# Shaping a nanobody against a RelE/ParE family protein

A phenylalanine sits on one of our target's helices, an aromatic ring at a site otherwise made of aliphatic, polar and charged side chains. The target is a plasmid stabilization system protein of the RelE/ParE family from Collinsella, and the binder is a nanobody.

Here is the target: MRCWNVMMVRLVISKRAALEISGIAQYLKDELASPGAASSFIQEFRHQAKLACSFPSSHALCPHPELAQRGYRSFRVGRYVAIYSFTDDCLKILHVFHQS

Here is the starting nanobody: QVQLVESGGGMVQPGGSLRLSCAASGFTFEYSVMSWVRRAPGKGPEWVSVISVPLDVMSYADSVEGRFTISRDNAKNTLYLQMNSLKPEDTALYYCARVILRRGDPVYDYWGQGTQVTVSS

Predicted starting complex, target first:
């Protein structure tokens, strides 16, 4: 039995991406007076980041280096886009920005 | 109205441990990137550690990695730094700070007053 089935790809968030996420959540809560939207953004971001990382069988089956040859993938959280790269061991969130 | 108050500093012998606390108020702590920064006598500020959002991903300066642990308690709006295996070179005033982007650049927009850590040689 291989250890791959019990391990998740390690998540890394760049300093820039972490600050972008922080700024979005603060903006939604404080400037738009929408604490529900801020909470939903954070929760959905966590969910999507875990989906991108947490499938040991999907990770073990997917030939990610070959599909990732262009360097980037993305997921959406509401109207925001997170850009990430990954290796066999690690997924790194690089940027989060509004799609416009 | 943002307030950051550090505590838990003191004098310890080399090899000792201390736990620093930072009580935060006036902002949404759980959405904030928080950092520990230290200033040794006669030196400029040195970054020590950061804890990110939305997941608590921690990062450390090479000089403290393996010895220091950053953590947070969002229910208590409190940031912590557990400092083990202390060395004389860890002697400094330790600040907690909130980190934001300003015009695309990371800056510390609020600081506490600092708490003194002194490791006697």
């Amino acid at each position: 039995m291989r250890c791959w089935n019990v391990m998740m790809v390690r998540l890394v968030i760049s300093k820039r991406a972490a600050l972008e996420i922080s700024g979005i959540a603060q903006y939604l809560k404080d400037e738009l007076a929408s604490p529900g939207a801020a909470s939903s953004f954070i929760q959905e971001f966590r969910h999507q980041a875990k989906l991108a990382c947490s499938f040991p069988s999907s990770h073990a089956l997917c030939p990610h280096p070959e599909l990732a040859q262009r360097g980037y993938r993305s997921f959406r959280v509401g109207r925001y886009v997170a850009i990430y790269s990954f290796t066999d061991d690690c997924l790194k969130i690089l940027h989060v920005f509004h799609q416009s | 109205q943002v307030q950051l108050v550090e505590s838990g500093g003191g004098m310890v012998q080399p090899g000792g441990s201390l736990r620093l606390s930072c009580a935060a108020s006036g902002f949404t702590f759980e959405y904030s990137v928080m950092s520990w920064v230290r200033r040794a006598p006669g030196k400029g500020p040195e970054w020590v550690s950061v804890i990110s959002v939305p997941l608590d991903v921690m990062s450390y300066a090479d000089s403290v990695e393996g010895r220091f642990t950053i953590s947070r308690d969002n229910a208590k709006n409190t940031l912590y730094l557990q400092m083990n295996s202390l060395k004389p070179e860890d002697t400094a005033l330790y600040y907690c700070a909130r980190v934001i982007l300003r015009r695309g650049d990371p800056v510390y927009d609020y600081w506490g007053q600092g708490t003194q850590v002194t490791v006697s040689s």

All the structures and binding effects we discuss are computed, and none is measured. Each candidate is made from the best design so far, the working design, and compared with it.

## 1. Y31L and S32R

We begin in the binder's CDR1. Tyr31 lies against the target's Ala25, Gln26, Lys29, Ala38 and Ile42, with a backbone hydrogen bond to Ser22, while binder Ser32 hydrogen-bonds to target Gln26.

This candidate is predicted to bind far worse. It cannot be placed reliably on the target, and we cannot divide the blame between the replacements.

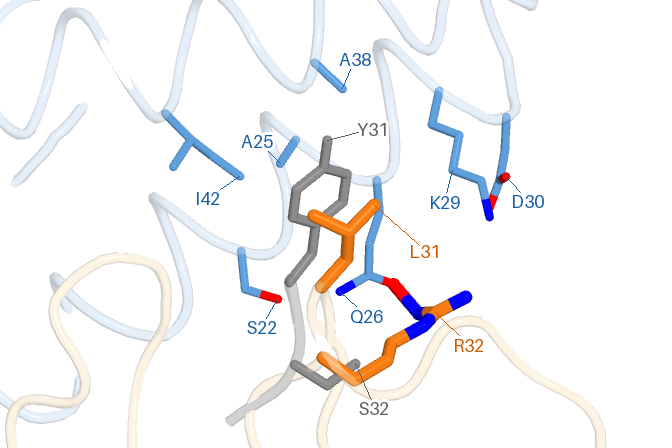
Y31L and S32R appear with old side chains in gray, new ones in orange, and target residues including Ser22, Gln26 and Ile42 in blue. Throughout, dashed lines are the polar contacts of just the one model drawn; a bond that most other predictions lack is treated as absent in the text.

## 2. S32H

Now only Ser32, the partner of target Gln26, changes. The calculation strongly disfavors histidine and gives no dependable binding geometry. Perhaps a ring cannot reproduce the small hydroxyl's hydrogen bond.

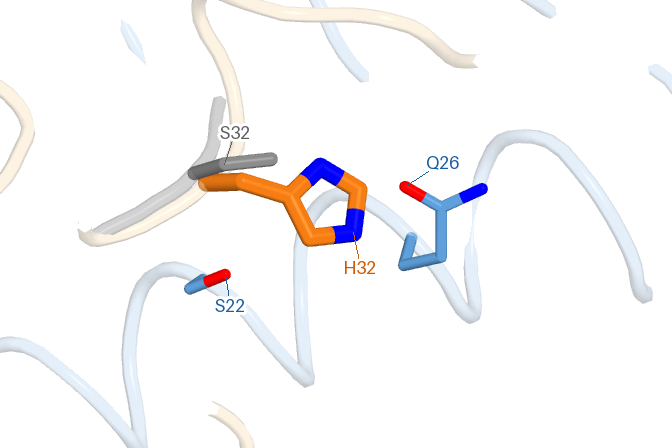
S32H is shown beside target Ser22 and Gln26.

## 3. Y31Q

Next, glutamine replaces the tyrosine that lies against target Ala25, Ala38 and Ile42. This is expected to hurt badly. The new contacts are uncertain, but a flexible amide is plausibly a poor cover for that nonpolar patch.

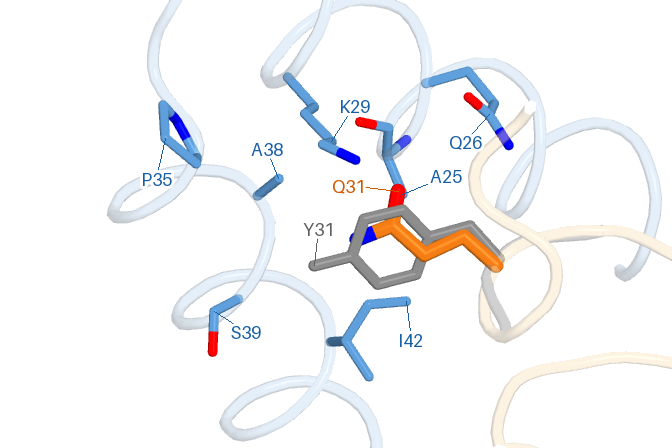
Y31Q is laid onto the earlier design's pose, near target Ala25, Lys29, Ala38 and Ile42.

## 4. T28H and V53A

Thr28, in CDR1, makes a backbone hydrogen bond to target Gln26 and both touches and hydrogen-bonds to Lys29. Val53, in CDR2, rests on target Ser22.

By the score, the pair is far inferior. Without a trustworthy model of the complex, either the added bulk or the lost packing could be responsible.

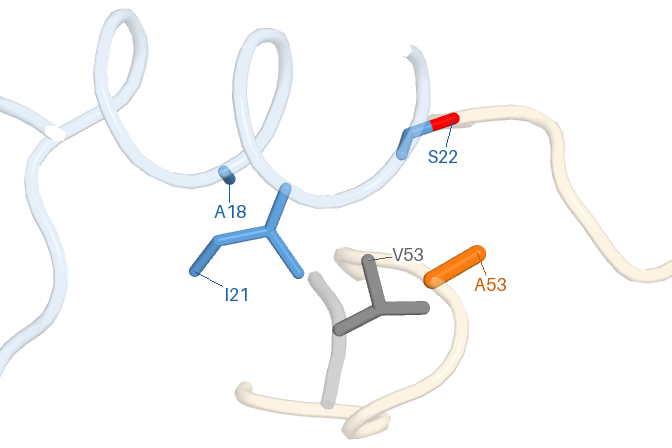
V53A is shown with target Ala18, Ile21 and Ser22.

## 5. T28N

What if asparagine takes threonine's place beside target Gln26 and Lys29? The candidate is predicted to bind worse, and its placement is unclear. Being able to form hydrogen bonds is apparently not enough here.

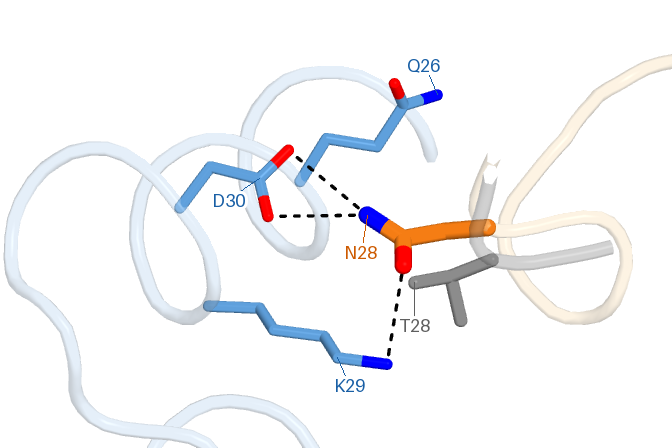
T28N appears near target Gln26, Lys29 and Asp30.

## 6. P54A

Pro54, in CDR2, meets our phenylalanine, target Phe45, along with Ile21, Ile42 and Arg46, and has a backbone hydrogen bond to that arginine.

Alanine is disfavored by the calculation. No reliable contacts emerge, but a single methyl group may fill too little of this hydrophobic spot.

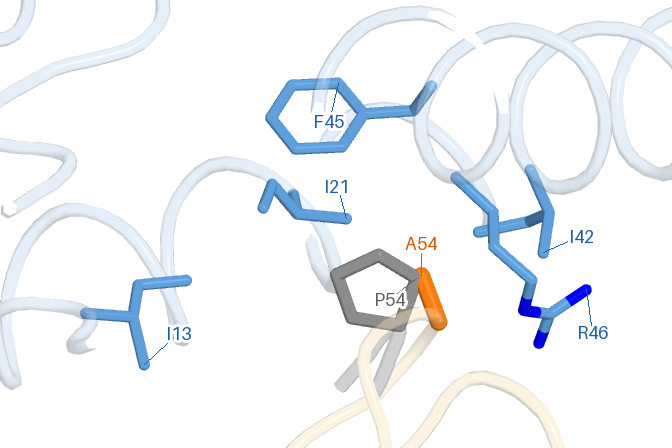
P54A is shown among target Ile21, Ile42, Phe45 and Arg46.

## 7. T28L

Back at Thr28, leucine replaces the side chain that hydrogen-bonds to target Lys29. Predicted binding is much worse, with no convincing arrangement of the partners. Leucine adds bulk and removes the hydroxyl, and both may matter.

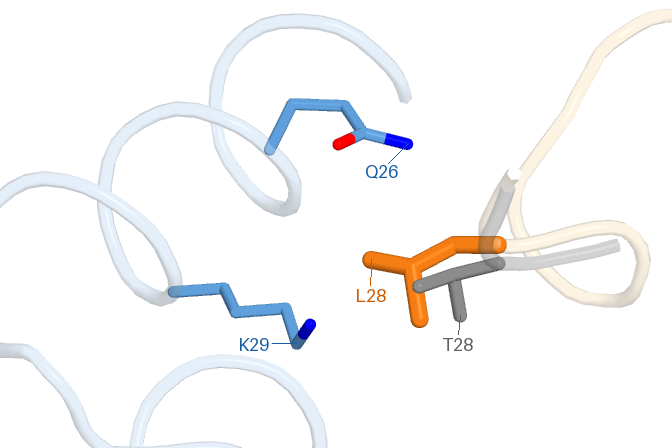
T28L appears beside target Gln26 and Lys29.

## 8. P54V and P106T

Here two prolines change: Pro54, against the target's Phe45 patch, and Pro106 in CDR3, against target Lys15. The score is about level, so we keep the working design.

Val54 contacts target Ile13 and Phe45, Thr106 only grazes target Lys15 and Leu19, and binder Val57 gains target Leu11. Valine may supply nonpolar bulk that alanine lacks, although the two replacements could also offset each other.

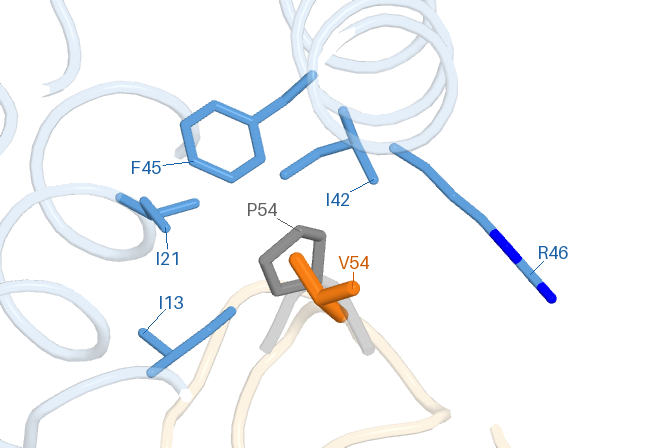
P54V is shown with target Ile13, Ile21, Ile42, Phe45 and Arg46.

## 9. V57M, L101N and G104D

Val57, in CDR2, touches Ile13 on a target strand. In CDR3, Leu101 lies against target Leu19 and Glu20, and Gly104 has a backbone hydrogen bond to target Arg16.

Together, these replacements are expected to hurt greatly. The modelled complex is too uncertain to tell us why.

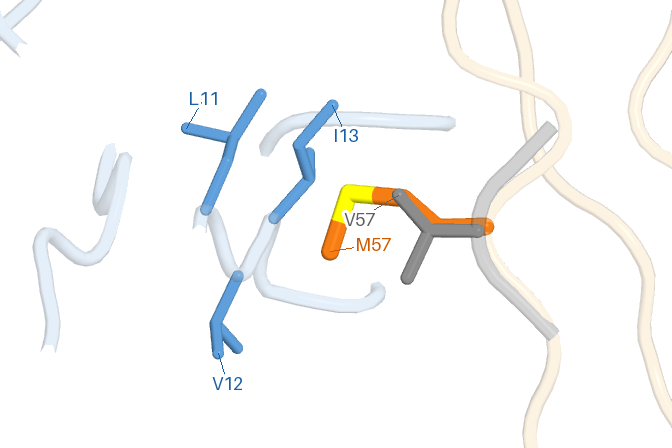
V57M is overlaid on the earlier design's pose, beside target Leu11, Val12 and Ile13.

## 10. S32M, S52G and V53L

The binder's Ser32 hydrogen-bonds to target Gln26. In CDR2, Ser52 brushes target Ala18 and Val53 rests on target Ser22.

The combination is inferior by the score. Met32 touches Gln26 without the hydrogen bond, Gly52 has no lasting contact, and Leu53 shifts to target Ile21, while binder Pro54 loses target Ile42. Both the missing bond and the disturbed packing may contribute.

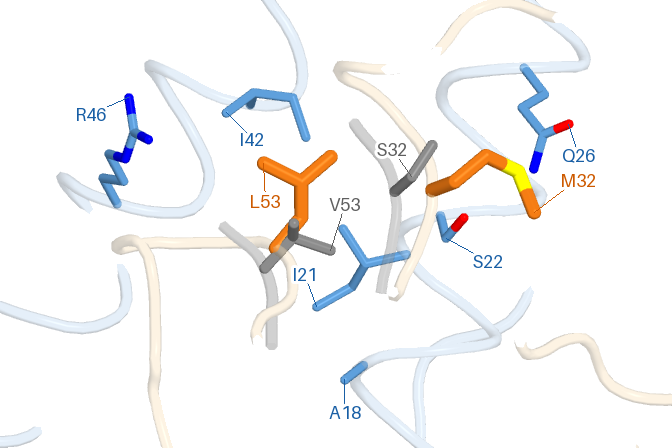
V53L and S32M appear with target residues including Ile21, Ser22, Gln26 and Ile42.

## 11. V53W

Now tryptophan replaces the valine against target Ser22. The calculation disfavors it and leaves its placement unresolved. The large ring may crowd the target helix.

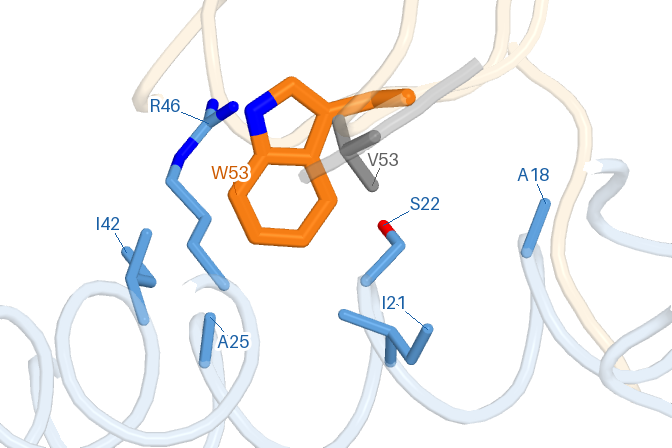
V53W is shown near target Ala18, Ile21, Ser22 and Ile42.

## 12. G104D

This time Gly104, with its backbone bond to target Arg16, changes alone. Aspartate is predicted to bind far worse, and no credible complex emerges. We might expect an acid to suit an arginine, but the loop may need glycine's small size or backbone freedom. This replacement could by itself account for the ninth candidate's result.

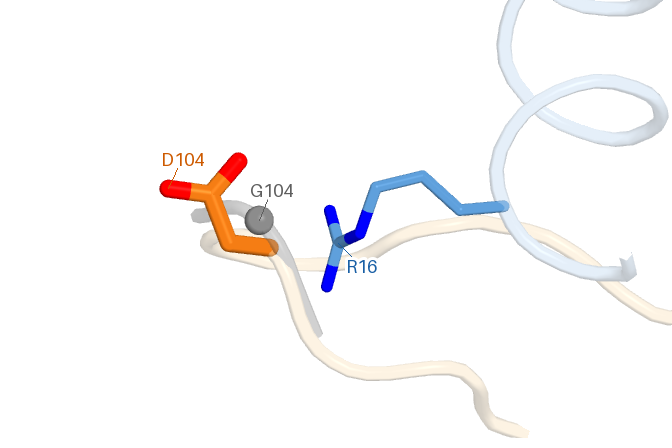
G104D appears beside target Arg16.

## 13. T28S and I100V

Each replacement removes one carbon. Thr28 engages target Gln26 and Lys29, while Ile100, in CDR3, only skims target Leu19.

The pair is favored by the calculation and becomes the working design. Ser28 now hydrogen-bonds to target Asp30, and Val100 still skims Leu19. Elsewhere, binder Arg98 gains a hydrogen bond to target Gln26, binder Pro54 and Leu55 trade packing against target Arg46 for Ile13, and binder Val33 loses target Ala18. A smaller residue that keeps its hydroxyl may let the loops resettle, but neither replacement is tested alone.

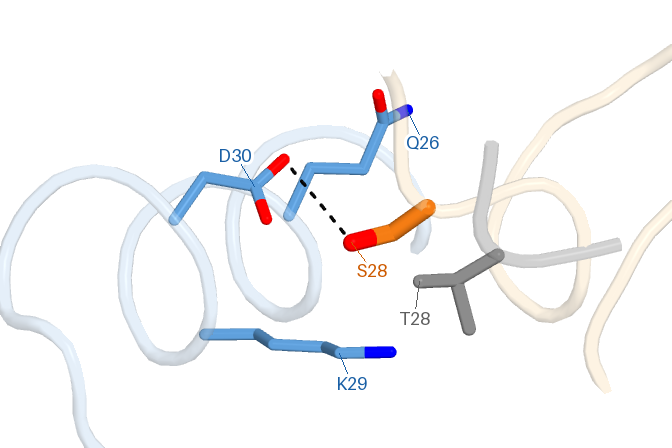
T28S is shown with target Gln26, Lys29 and Asp30.

## 14. Y31F, L55F and V99A

In this working design, Tyr31 covers target Ala25, Lys29, Ala38 and Ile42. Leu55, in CDR2, touches target Leu11 and Ile13, and Val99, in CDR3, touches target Leu19.

The candidate is predicted to bind better, and we carry all three replacements forward. Phe31 keeps tyrosine's contacts, including the backbone bond to target Ser22. Phe55 keeps leucine's and also reaches target Arg46, Ala49 and Lys50. Ala99 hardly meets Leu19, while binder Val33 and Pro106 regain target Ala18 and Lys15, respectively. A ring at 55 spanning strand and helix is a plausible explanation, though the credit belongs to the set.

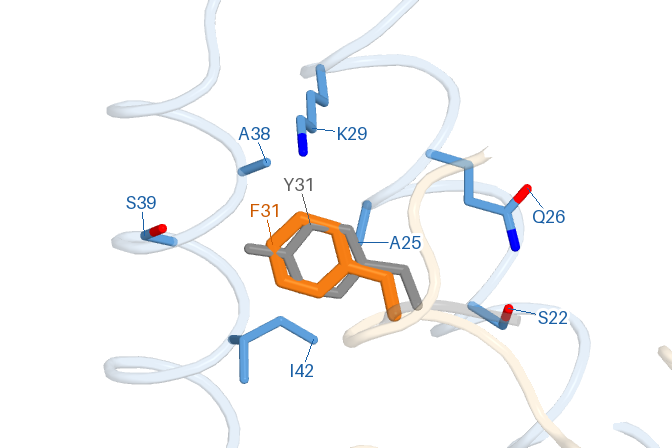
Y31F appears among target Ser22, Ala25, Lys29, Ala38 and Ile42.

## 15. V57Q

By now, binder Val57 has no persistent contact with the target. Glutamine here is superior by the score and joins the working design.

Gln57 lightly touches target Ile13, and binder Val53 gains target Ala18. These small changes do not clearly explain the result, though a polar residue may suit a position with so little packing.

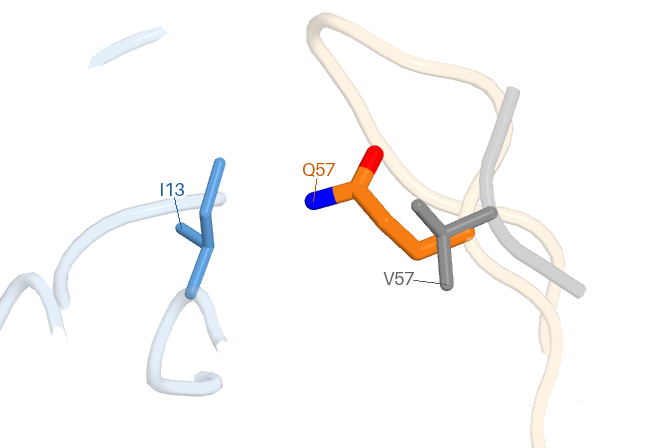
V57Q is shown beside target Ile13.

## 16. S52T

Threonine adds a methyl group to binder Ser52, which just brushes target Ala18. Predicted binding is essentially unchanged, so serine stays. Thr52 rests against Ala18 while binder Val53 loses that contact, which suggests an even trade.

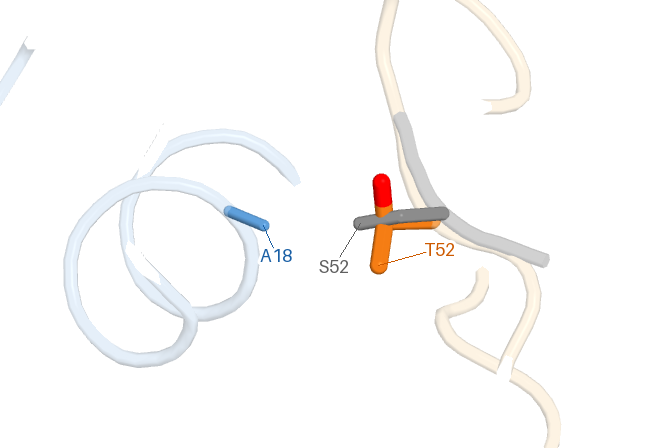
S52T appears next to target Ala18.

## The resulting design and its lessons

The best design is candidate 15, which carries T28S, Y31F, L55F, V57Q, V99A and I100V. It is predicted to bind far better than the start, and its interface is modelled with confidence.

Here is its sequence: QVQLVESGGGMVQPGGSLRLSCAASGFSFEFSVMSWVRRAPGKGPEWVSVISVPFDQMSYADSVEGRFTISRDNAKNTLYLQMNSLKPEDTALYYCARAVLRRGDPVYDYWGQGTQVTVSS

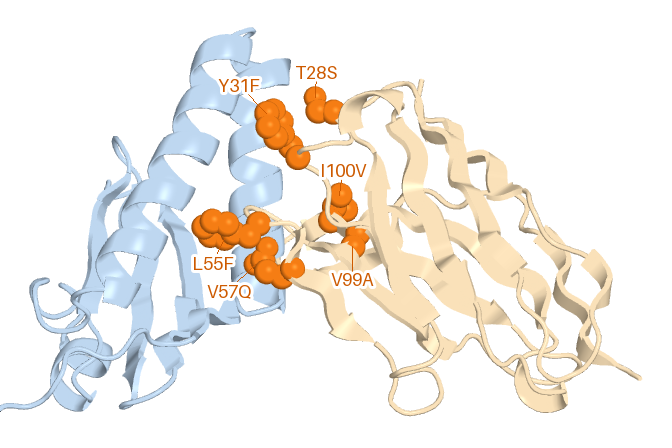
The whole final complex shows the target in pale blue and the binder in pale orange, with side chains that differ from the start as orange spheres.

So what does this target want? In CDR1, the predictions favor an aromatic ring at 31 over target Ala25, Ala38 and Ile42. They also favor small hydroxyl side chains at 28 and 32, which in the final model hydrogen-bond to target Lys29 and Gln26, respectively.

In CDR2, they favor a compact valine at 53, proline or possibly valine at 54 against target Phe45, and glutamine over valine at 57. Phenylalanine at 55, favored as part of a set, reaches from target Leu11 to Lys50. In CDR3, they favor keeping Gly104 by target Arg16. The binder's Val33 and Leu101 cover target Leu19, though neither is tested alone.

The predictions argue against larger residues at 28 and 32, glutamine at 31, tryptophan at 53, alanine at 54, and aspartate at 104, even with an arginine nearby.